The target is peptide-N4-(N-acetyl-beta-glucosaminyl)asparagine amidase A from Botryosphaeriales, possibly one domain of it: MGNGEIVNGHGPLTLQKALDIARDNESGVDPSVYAFLQRELQSVWSKLLAQPDDYVFTRDEFGLFNYFRQQYDGNEVATKAVQRFWNHYRNADPASRG

The starting binder is an antibody Fv: VH: QVQLKQSDAELVKPGASVKISCKASGYKFTYYFMHWVKQKPEQGLDWIGYIDPADGFIKYNEKFKDKVTLTADKSSSTASMHLNSLTSEDSAVYFCKRDEFYYDYWGQGTTLTVSS VL: DILMTQSHKFMSTSVGDRVSITCKASQDISDELAWYQQKPGRSPKVLIYSASRRRTGVPDRFTGSGSGTDFTLTISNVQSEDLTDYFCQQYYSSSETFGVGTKLELK

Predicted starting complex, target first:
Amino acid sequence: MGNGEIVNGHGPLTLQKALDIARDNESGVDPSVYAFLQRELQSVWSKLLAQPDDYVFTRDEFGLFNYFRQQYDGNEVATKAVQRFWNHYRNADPASRG
Amino acid sequence: QVQLKQSDAELVKPGASVKISCKASGYKFTYYFMHWVKQKPEQGLDWIGYIDPADGFIKYNEKFKDKVTLTADKSSSTASMHLNSLTSEDSAVYFCKRDEFYYDYWGQGTTLTVSS
Amino acid sequence: DILMTQSHKFMSTSVGDRVSITCKASQDISDELAWYQQKPGRSPKVLIYSASRRRTGVPDRFTGSGSGTDFTLTISNVQSEDLTDYFCQQYYSSSETFGVGTKLELK
Repeated sequence: MGNGEIVNGHGPLTLQKALDIARDNESGVDPSVYAFLQRELQSVWSKLLAQPDDYVFTRDEFGLFNYFRQQYDGNEVATKAVQRFWNHYRNADPASRG
Repeated sequence: QVQLKQSDAELVKPGASVKISCKASGYKFTYYFMHWVKQKPEQGLDWIGYIDPADGFIKYNEKFKDKVTLTADKSSSTASMHLNSLTSEDSAVYFCKRDEFYYDYWGQGTTLTVSS
Repeated sequence: DILMTQSHKFMSTSVGDRVSITCKASQDISDELAWYQQKPGRSPKVLIYSASRRRTGVPDRFTGSGSGTDFTLTISNVQSEDLTDYFCQQYYSSSETFGVGTKLELK
């Protein structure tokens, strides 16, 4: 996600910026930032479900999924996707990027 | 809240071995790699390696592969680094850090002093 | 491993100045570079990620630029509390490597 939705008082939101805001404000996240993150999560979840055995999260998608991970505790599709992300990451050494 | 609490400073003699621990709390220990970094004042930060607590997979910086052994204990949410055959070159501050790429958490550091 | 080179171990400056600290990667790492500040006796703190994105709470006087192999951290209007150590780090590879650091000192 290169360029995100513009939120009043924040300028353009990207997934990375929205996650930073959410992670740094554990006592209360700006509702519009949270709503942005939930829409992004739904999009990532849809991509995962389209290829439940093969989809590899990007790093930003992993971060987003992990922020909401309590919602997926015990979910087998989510668990395998997280394992697949880390396996892909550790196999993508300096000569290539996975 | 995420915390990485490292074991206390160590003063040891050359030739000895030491274990530095890093206890994680506030997150699912098995979801993130745990990295270790060495810092000497004049040499900056040296990446030592990481362990995946989920399955025990380890990747070492080649420079440290014969010096360091990484372990992780799921039941105590504790990552540990064992250093063997200590010399004065091993005197440094050692940090654990959780792998979150552009967003990471560091332990407070453990000072190791190797002195005869 | 990807080598991260900071060409200056020490840089001298004055409060109010503008300084630029450089970092070069031995291969293309896209924008997957972070800048850290470290004060004596403290753990490193992320200032900039994705080469140019300021972490929440970091003053506007810190800016990051570059992509590929050449990266710059610029500090405008240097404050006395900025006179400390700065490291670059790549996270393109799981073998996350650091520059040796640049110490910013009072001239």

Binder residues carry HC (heavy chain) or LC (light chain), and unprefixed residues belong to the target. Numbering is sequential along each chain. All structures are models, and every verdict on binding is predicted from the modeled interface rather than measured.

The site is mostly helical. An aromatic patch of F85, W86 and Y89 meets HC F33 and HC F101, while a polar stretch of Q16, D20, R23 and D24 faces CDR-H3 and CDR-L2. R90 lies against CDR-H2, and R59 and R97 contact CDR-L1 and CDR-L3. Each design is compared with the parent sequence, meaning the best one so far.

## Design 1

LC R55K, in CDR-L2, leaves predicted binding about the same, so the parent sequence stays. The arginine forms a salt bridge with D24. Lysine keeps the positive charge and might do likewise, but the pose is too uncertain to tell.

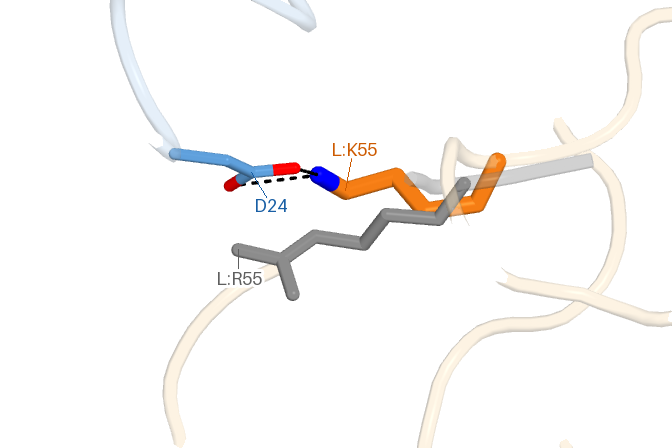
LC R55K, with the old side chain in gray, the new one in orange and target D24 in blue. In every panel, a dashed line is a polar contact in that particular model; only those that persist from model to model count as bonds in the text.

## Design 2

HC Y102E with LC Y49F/S50L/S95L scores below the parent sequence. HC Y102 rests on Q16, and framework residue LC Y49 hydrogen-bonds to D20, while the two serines make little contact. No reliable pose emerges, but removing a hydroxyl partner of D20 and adding an acid nearby could both hurt.

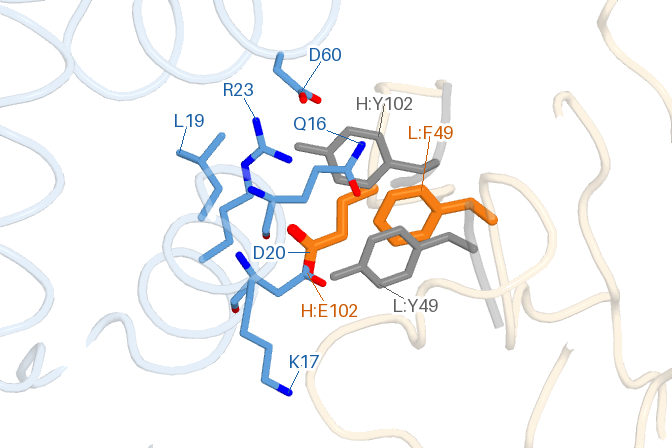
HC Y102E and LC Y49F laid onto the parent sequence's pose, near Q16, D20 and R23.

## Design 3

HC F101N/Y103S, in CDR-H3, is predicted to destabilize the complex. HC F101 nestles against R59 and the aromatic patch, and HC Y103 lies along D20 and R23 while hydrogen-bonding to D24. Small polar side chains probably cannot cover those surfaces, though the variant cannot be placed with confidence.

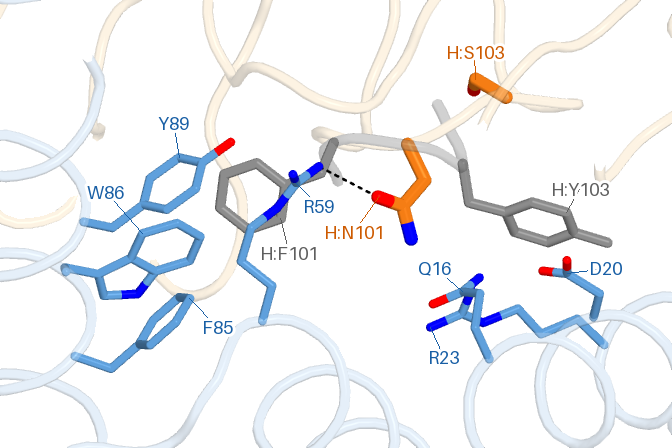
HC F101N/Y103S with D20, R23, R59, F85, W86 and Y89.

## Design 4

LC R55G/S93T ranks lower. Glycine cannot replace the salt bridge from LC R55 to D24 and may loosen the loop. LC S93, in CDR-L3, only grazes the target, so the lost arginine is the likelier cause, but there is no dependable pose to check.

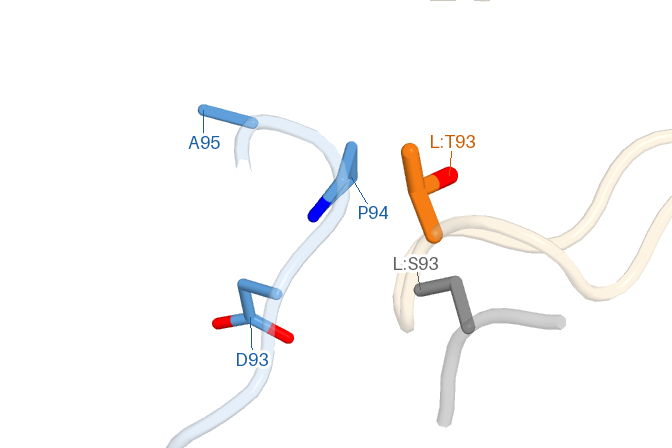
LC S93T overlaid on the parent sequence's pose, beside D93, P94 and A95.

## Design 5

With HC F101Y and LC S94K, predicted binding is weaker. The first edit adds a hydroxyl at the aromatic patch, where burying it could be costly. The second puts a long cation where a small serine touches Y89 and hydrogen-bonds to D93. The new contacts are unresolved, and either edit could be responsible.

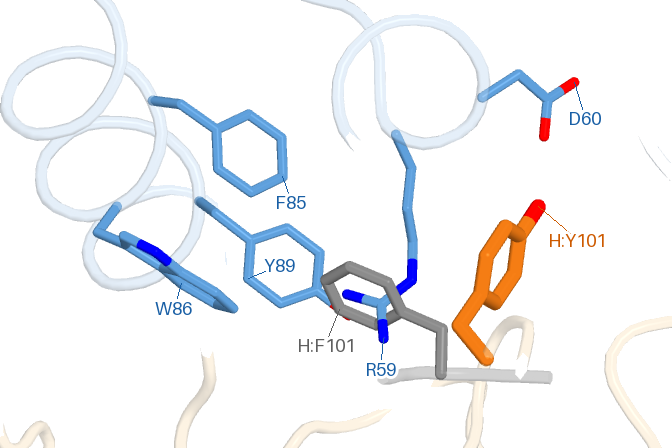
HC F101Y among R59, D60, F85, W86 and Y89.

## Design 6

LC E32Y, in CDR-L1, scores about level with the parent sequence and is not kept. Glutamate forms salt bridges with R59 and R97, whereas tyrosine leans against R59. Contact between a ring and an arginine may make up for the lost charge pairing.

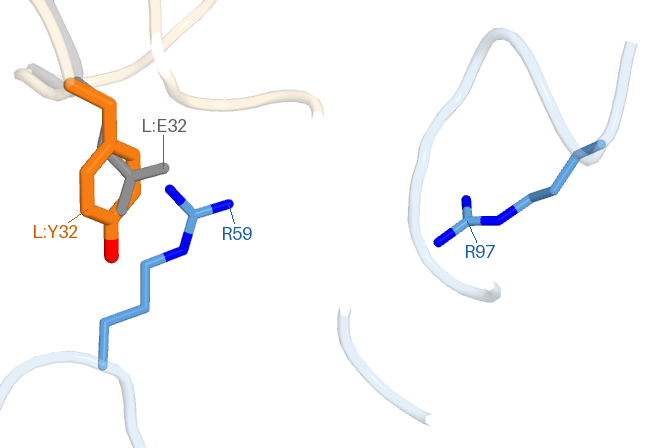
LC E32Y beside R59 and R97.

## Design 7

HC F33L/Y103W with LC S50T ranks higher and becomes the parent sequence. In CDR-H1, HC L33 keeps contact with W86 and Y89 but lets go of R90. HC W103 gives up the tyrosine's hydrogen bonds and spreads over L19, D20 and R23. LC T50 just reaches Q16, and LC S93 gains a hydrogen bond to D93. The broader tryptophan ring is a plausible source of the gain, but no edit is isolated here.

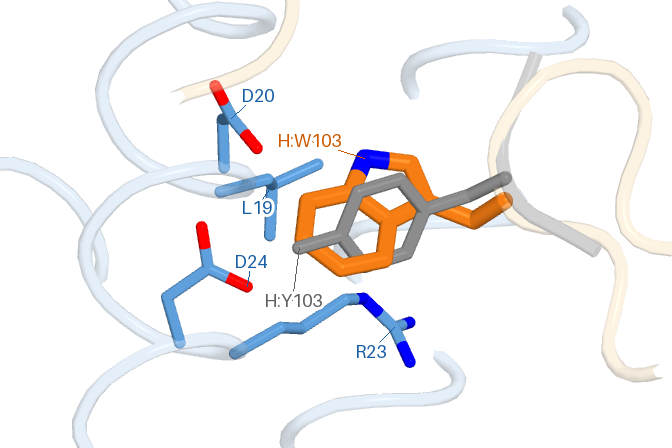
HC Y103W with L19, D20, R23 and D24.

## Design 8

HC Y32N/D99S with LC S95N/E96Q is computed to be favorable, and all four edits carry forward. Oddly, each edited position loses contact. HC N32 only brushes N66, where tyrosine makes a hydrogen bond, and HC S99 leaves W86. In CDR-L3, LC N95 drops a hydrogen bond to D93, and LC Q96 loses a faint touch on Y89.

Elsewhere, the HC Y31 backbone gains hydrogen bonds to N66 and R69, HC Y50 meets Y89, and HC R98 no longer sits close to the like-charged R23, although HC F101 loses W86. These shifts may explain the gain, as may removing two acids near the aromatic patch.

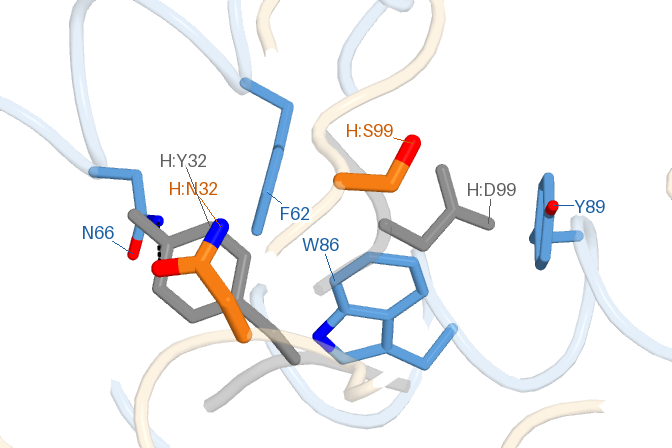
HC Y32N/D99S with F62, N66, W86 and Y89.

## Design 9

HC Y105V with LC E32D/R55N/T56H scores far below the parent sequence. HC Y105 and LC T56 are peripheral, but LC E32 pairs with R59 and R97, and LC R55 with D24. Aspartate may be too short for its partners, and asparagine has no charge. Without a trustworthy pose, this remains an inference.

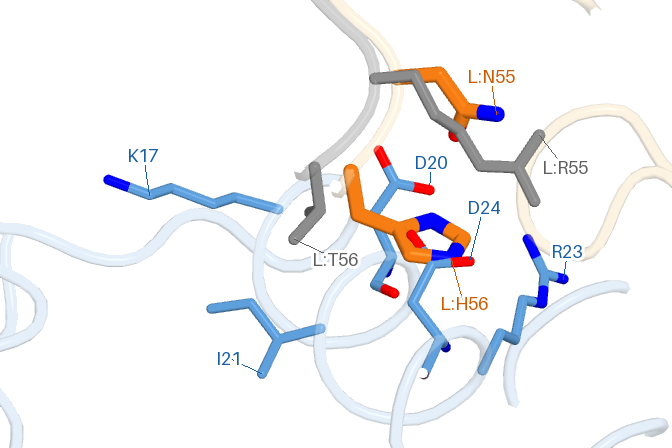
LC R55N/T56H laid onto the parent sequence's pose, near D20, I21 and D24.

## Design 10

HC F57K/W103F makes predicted binding much weaker. In CDR-H2, HC K57 still lies against R90, but now brings a positive charge next to it. HC F103 keeps D20 and R23 and trades D24 for L19, while HC E100 loses F62. The contact changes look modest for so large a drop, so charge repulsion and the smaller ring are only candidate explanations.

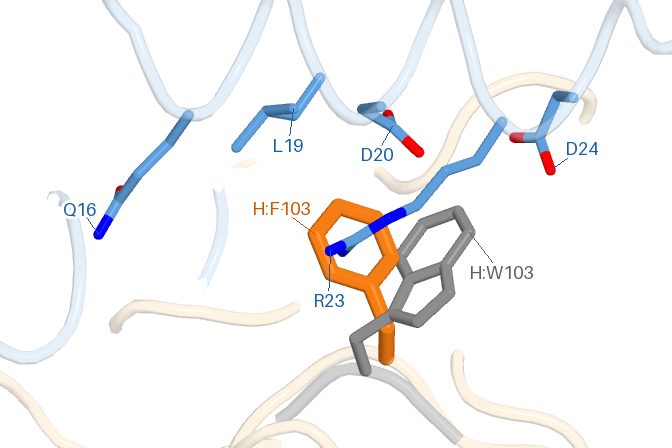
HC W103F with Q16, L19, D20, R23 and D24.

## Design 11

HC D52G/F101W/Y105R with LC S94A is computed to be strongly unfavorable. HC D52G removes a salt bridge to R90, and LC S94A trims a side chain touching Y89. Tryptophan may be too bulky where HC F101 fits against R59, F85 and Y89, and HC R105 could repel R23. The model settles on no clear pose, leaving the cause open.

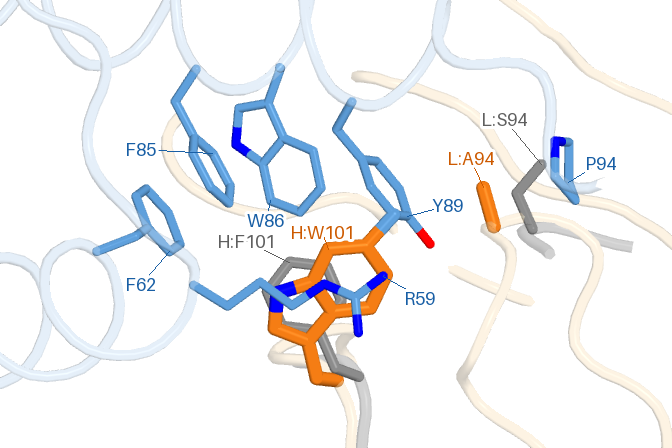
HC F101W and LC S94A with R59, F85, W86, Y89 and P94.

## Design 12

HC N32Y is predicted to stabilize the complex and enters the parent sequence. The restored tyrosine rests on N66, which asparagine scarcely reaches. HC F101 also picks up F62, and LC T50 and LC T56 hydrogen-bond to Q16 and D24 respectively, while HC Y31 loses its backbone bond to R69. The ring may help seat the whole interface, and design 8 probably gains despite HC Y32N.

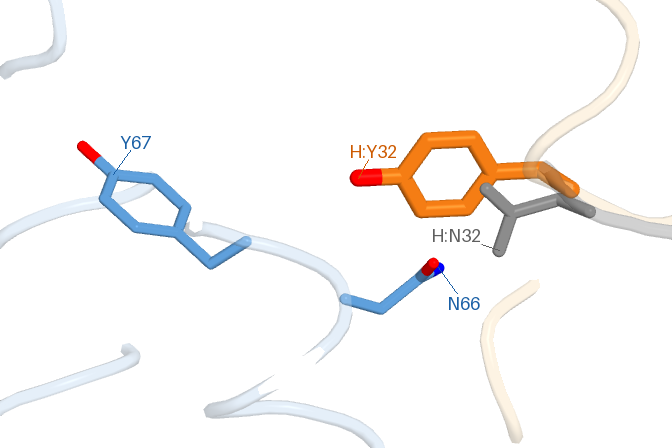
HC N32Y next to N66 and Y67.

## Design 13

LC Y49F/R55I/Y92R ranks far lower. LC F49 loses the hydrogen bond to D20, and LC I55 the salt bridge to D24. In CDR-L3, LC R92 keeps the backbone bond to R59 but none of the tyrosine's contacts with P94, R97 and G98, perhaps because R97 repels it. The pose also shifts, and HC Y102 loses its bond to D20, so the losses extend beyond the edited chain.

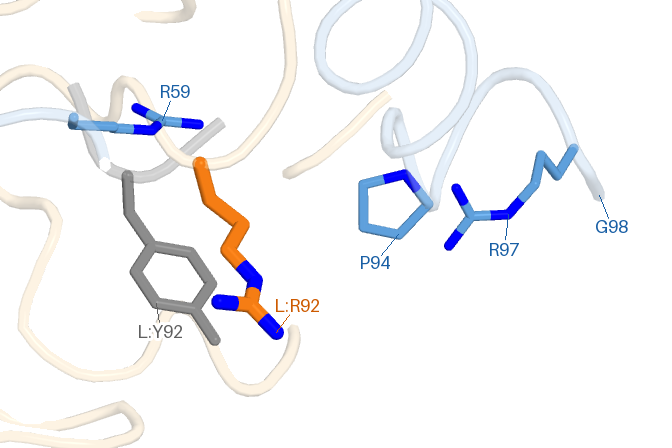
LC Y92R with R59, P94, R97 and G98.

## Design 14

HC F57Q leaves the ranking essentially unchanged and is not adopted. Glutamine stays against R90 and adds a hydrogen bond to it. HC K59 also engages R90, and HC Y31 regains its bond to R69. These gains seem to be offset as HC D52 and HC D55 lose their salt bridges to R90 and HC Y32 leaves N66.

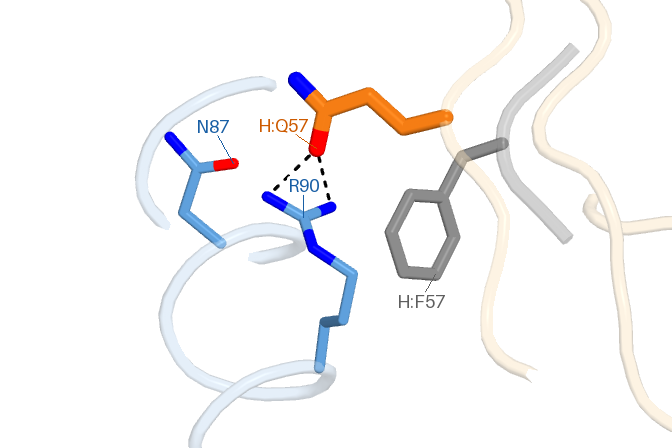
HC F57Q beside N87 and R90.

## Design 15

With HC Y50F/F57Q, predicted binding is stronger, and both edits are kept. In CDR-H2, HC F50 touches both Y89 and R90, where tyrosine touches only Y89. HC Q57 rests on R90, and the surrounding gains and losses match design 14. That comparison credits HC Y50F, at least alongside HC Q57. Removing the hydroxyl may let the ring settle closer to the nonpolar part of R90.

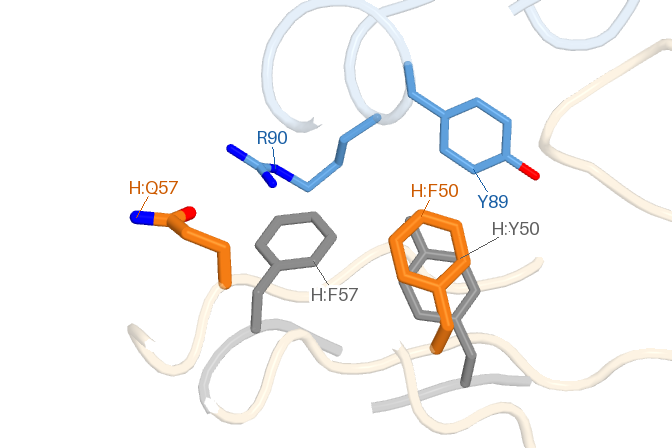
HC Y50F/F57Q with Y89 and R90.

## The resulting sequence

Design 15 is the best overall, ranking far above the start with a confidently predicted interface. It carries HC F33L/Y50F/F57Q/D99S/Y103W and LC S50T/S95N/E96Q.

Its sequence is: VH: QVQLKQSDAELVKPGASVKISCKASGYKFTYYLMHWVKQKPEQGLDWIGFIDPADGQIKYNEKFKDKVTLTADKSSSTASMHLNSLTSEDSAVYFCKRSEFYWDYWGQGTTLTVSS VL: DILMTQSHKFMSTSVGDRVSITCKASQDISDELAWYQQKPGRSPKVLIYTASRRRTGVPDRFTGSGSGTDFTLTISNVQSEDLTDYFCQQYYSSNQTFGVGTKLELK

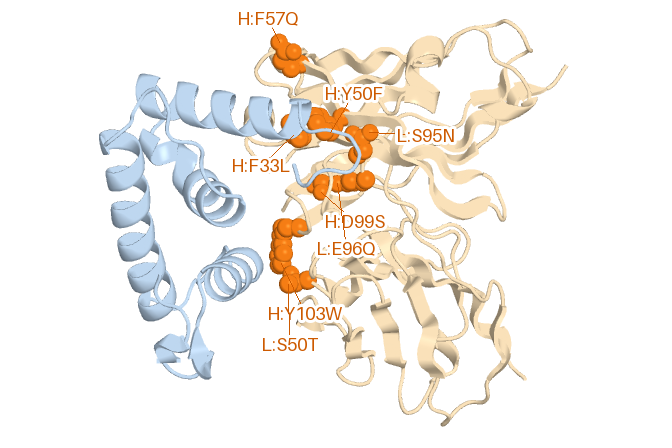
The final complex, with the target in pale blue, the binder in pale orange and side chains that differ from the start as orange spheres.

## What this target wants

At the aromatic patch, the predictions favor nonpolar side chains: phenylalanine at HC 101 and HC 50, with leucine accepted at HC 33 and neutral residues nearby at HC 99 and LC 96. Every design replacing HC F101 ranks lower, though each includes other edits.

Along Q16 to D24, they favor a broad ring at HC 103 surrounded by polar partners. HC Y102 and LC Y49 hydrogen-bond to D20, HC E100 pairs with R23, and LC T50 and LC T56 bond to Q16 and D24. Arginine or lysine appears preferable at LC 55, although its salt bridge is absent from the final model.

The target's arginines suit acidic, aromatic or neutral polar neighbors: glutamate or tyrosine at LC 32, tyrosine at LC 92, and phenylalanine or glutamine at HC 57. On the evidence of combined edits, the predictions argue against new positive charges beside R90 or R97, shrinking the CDR-H3 aromatics, and stripping away the polar partners of D20 and D24.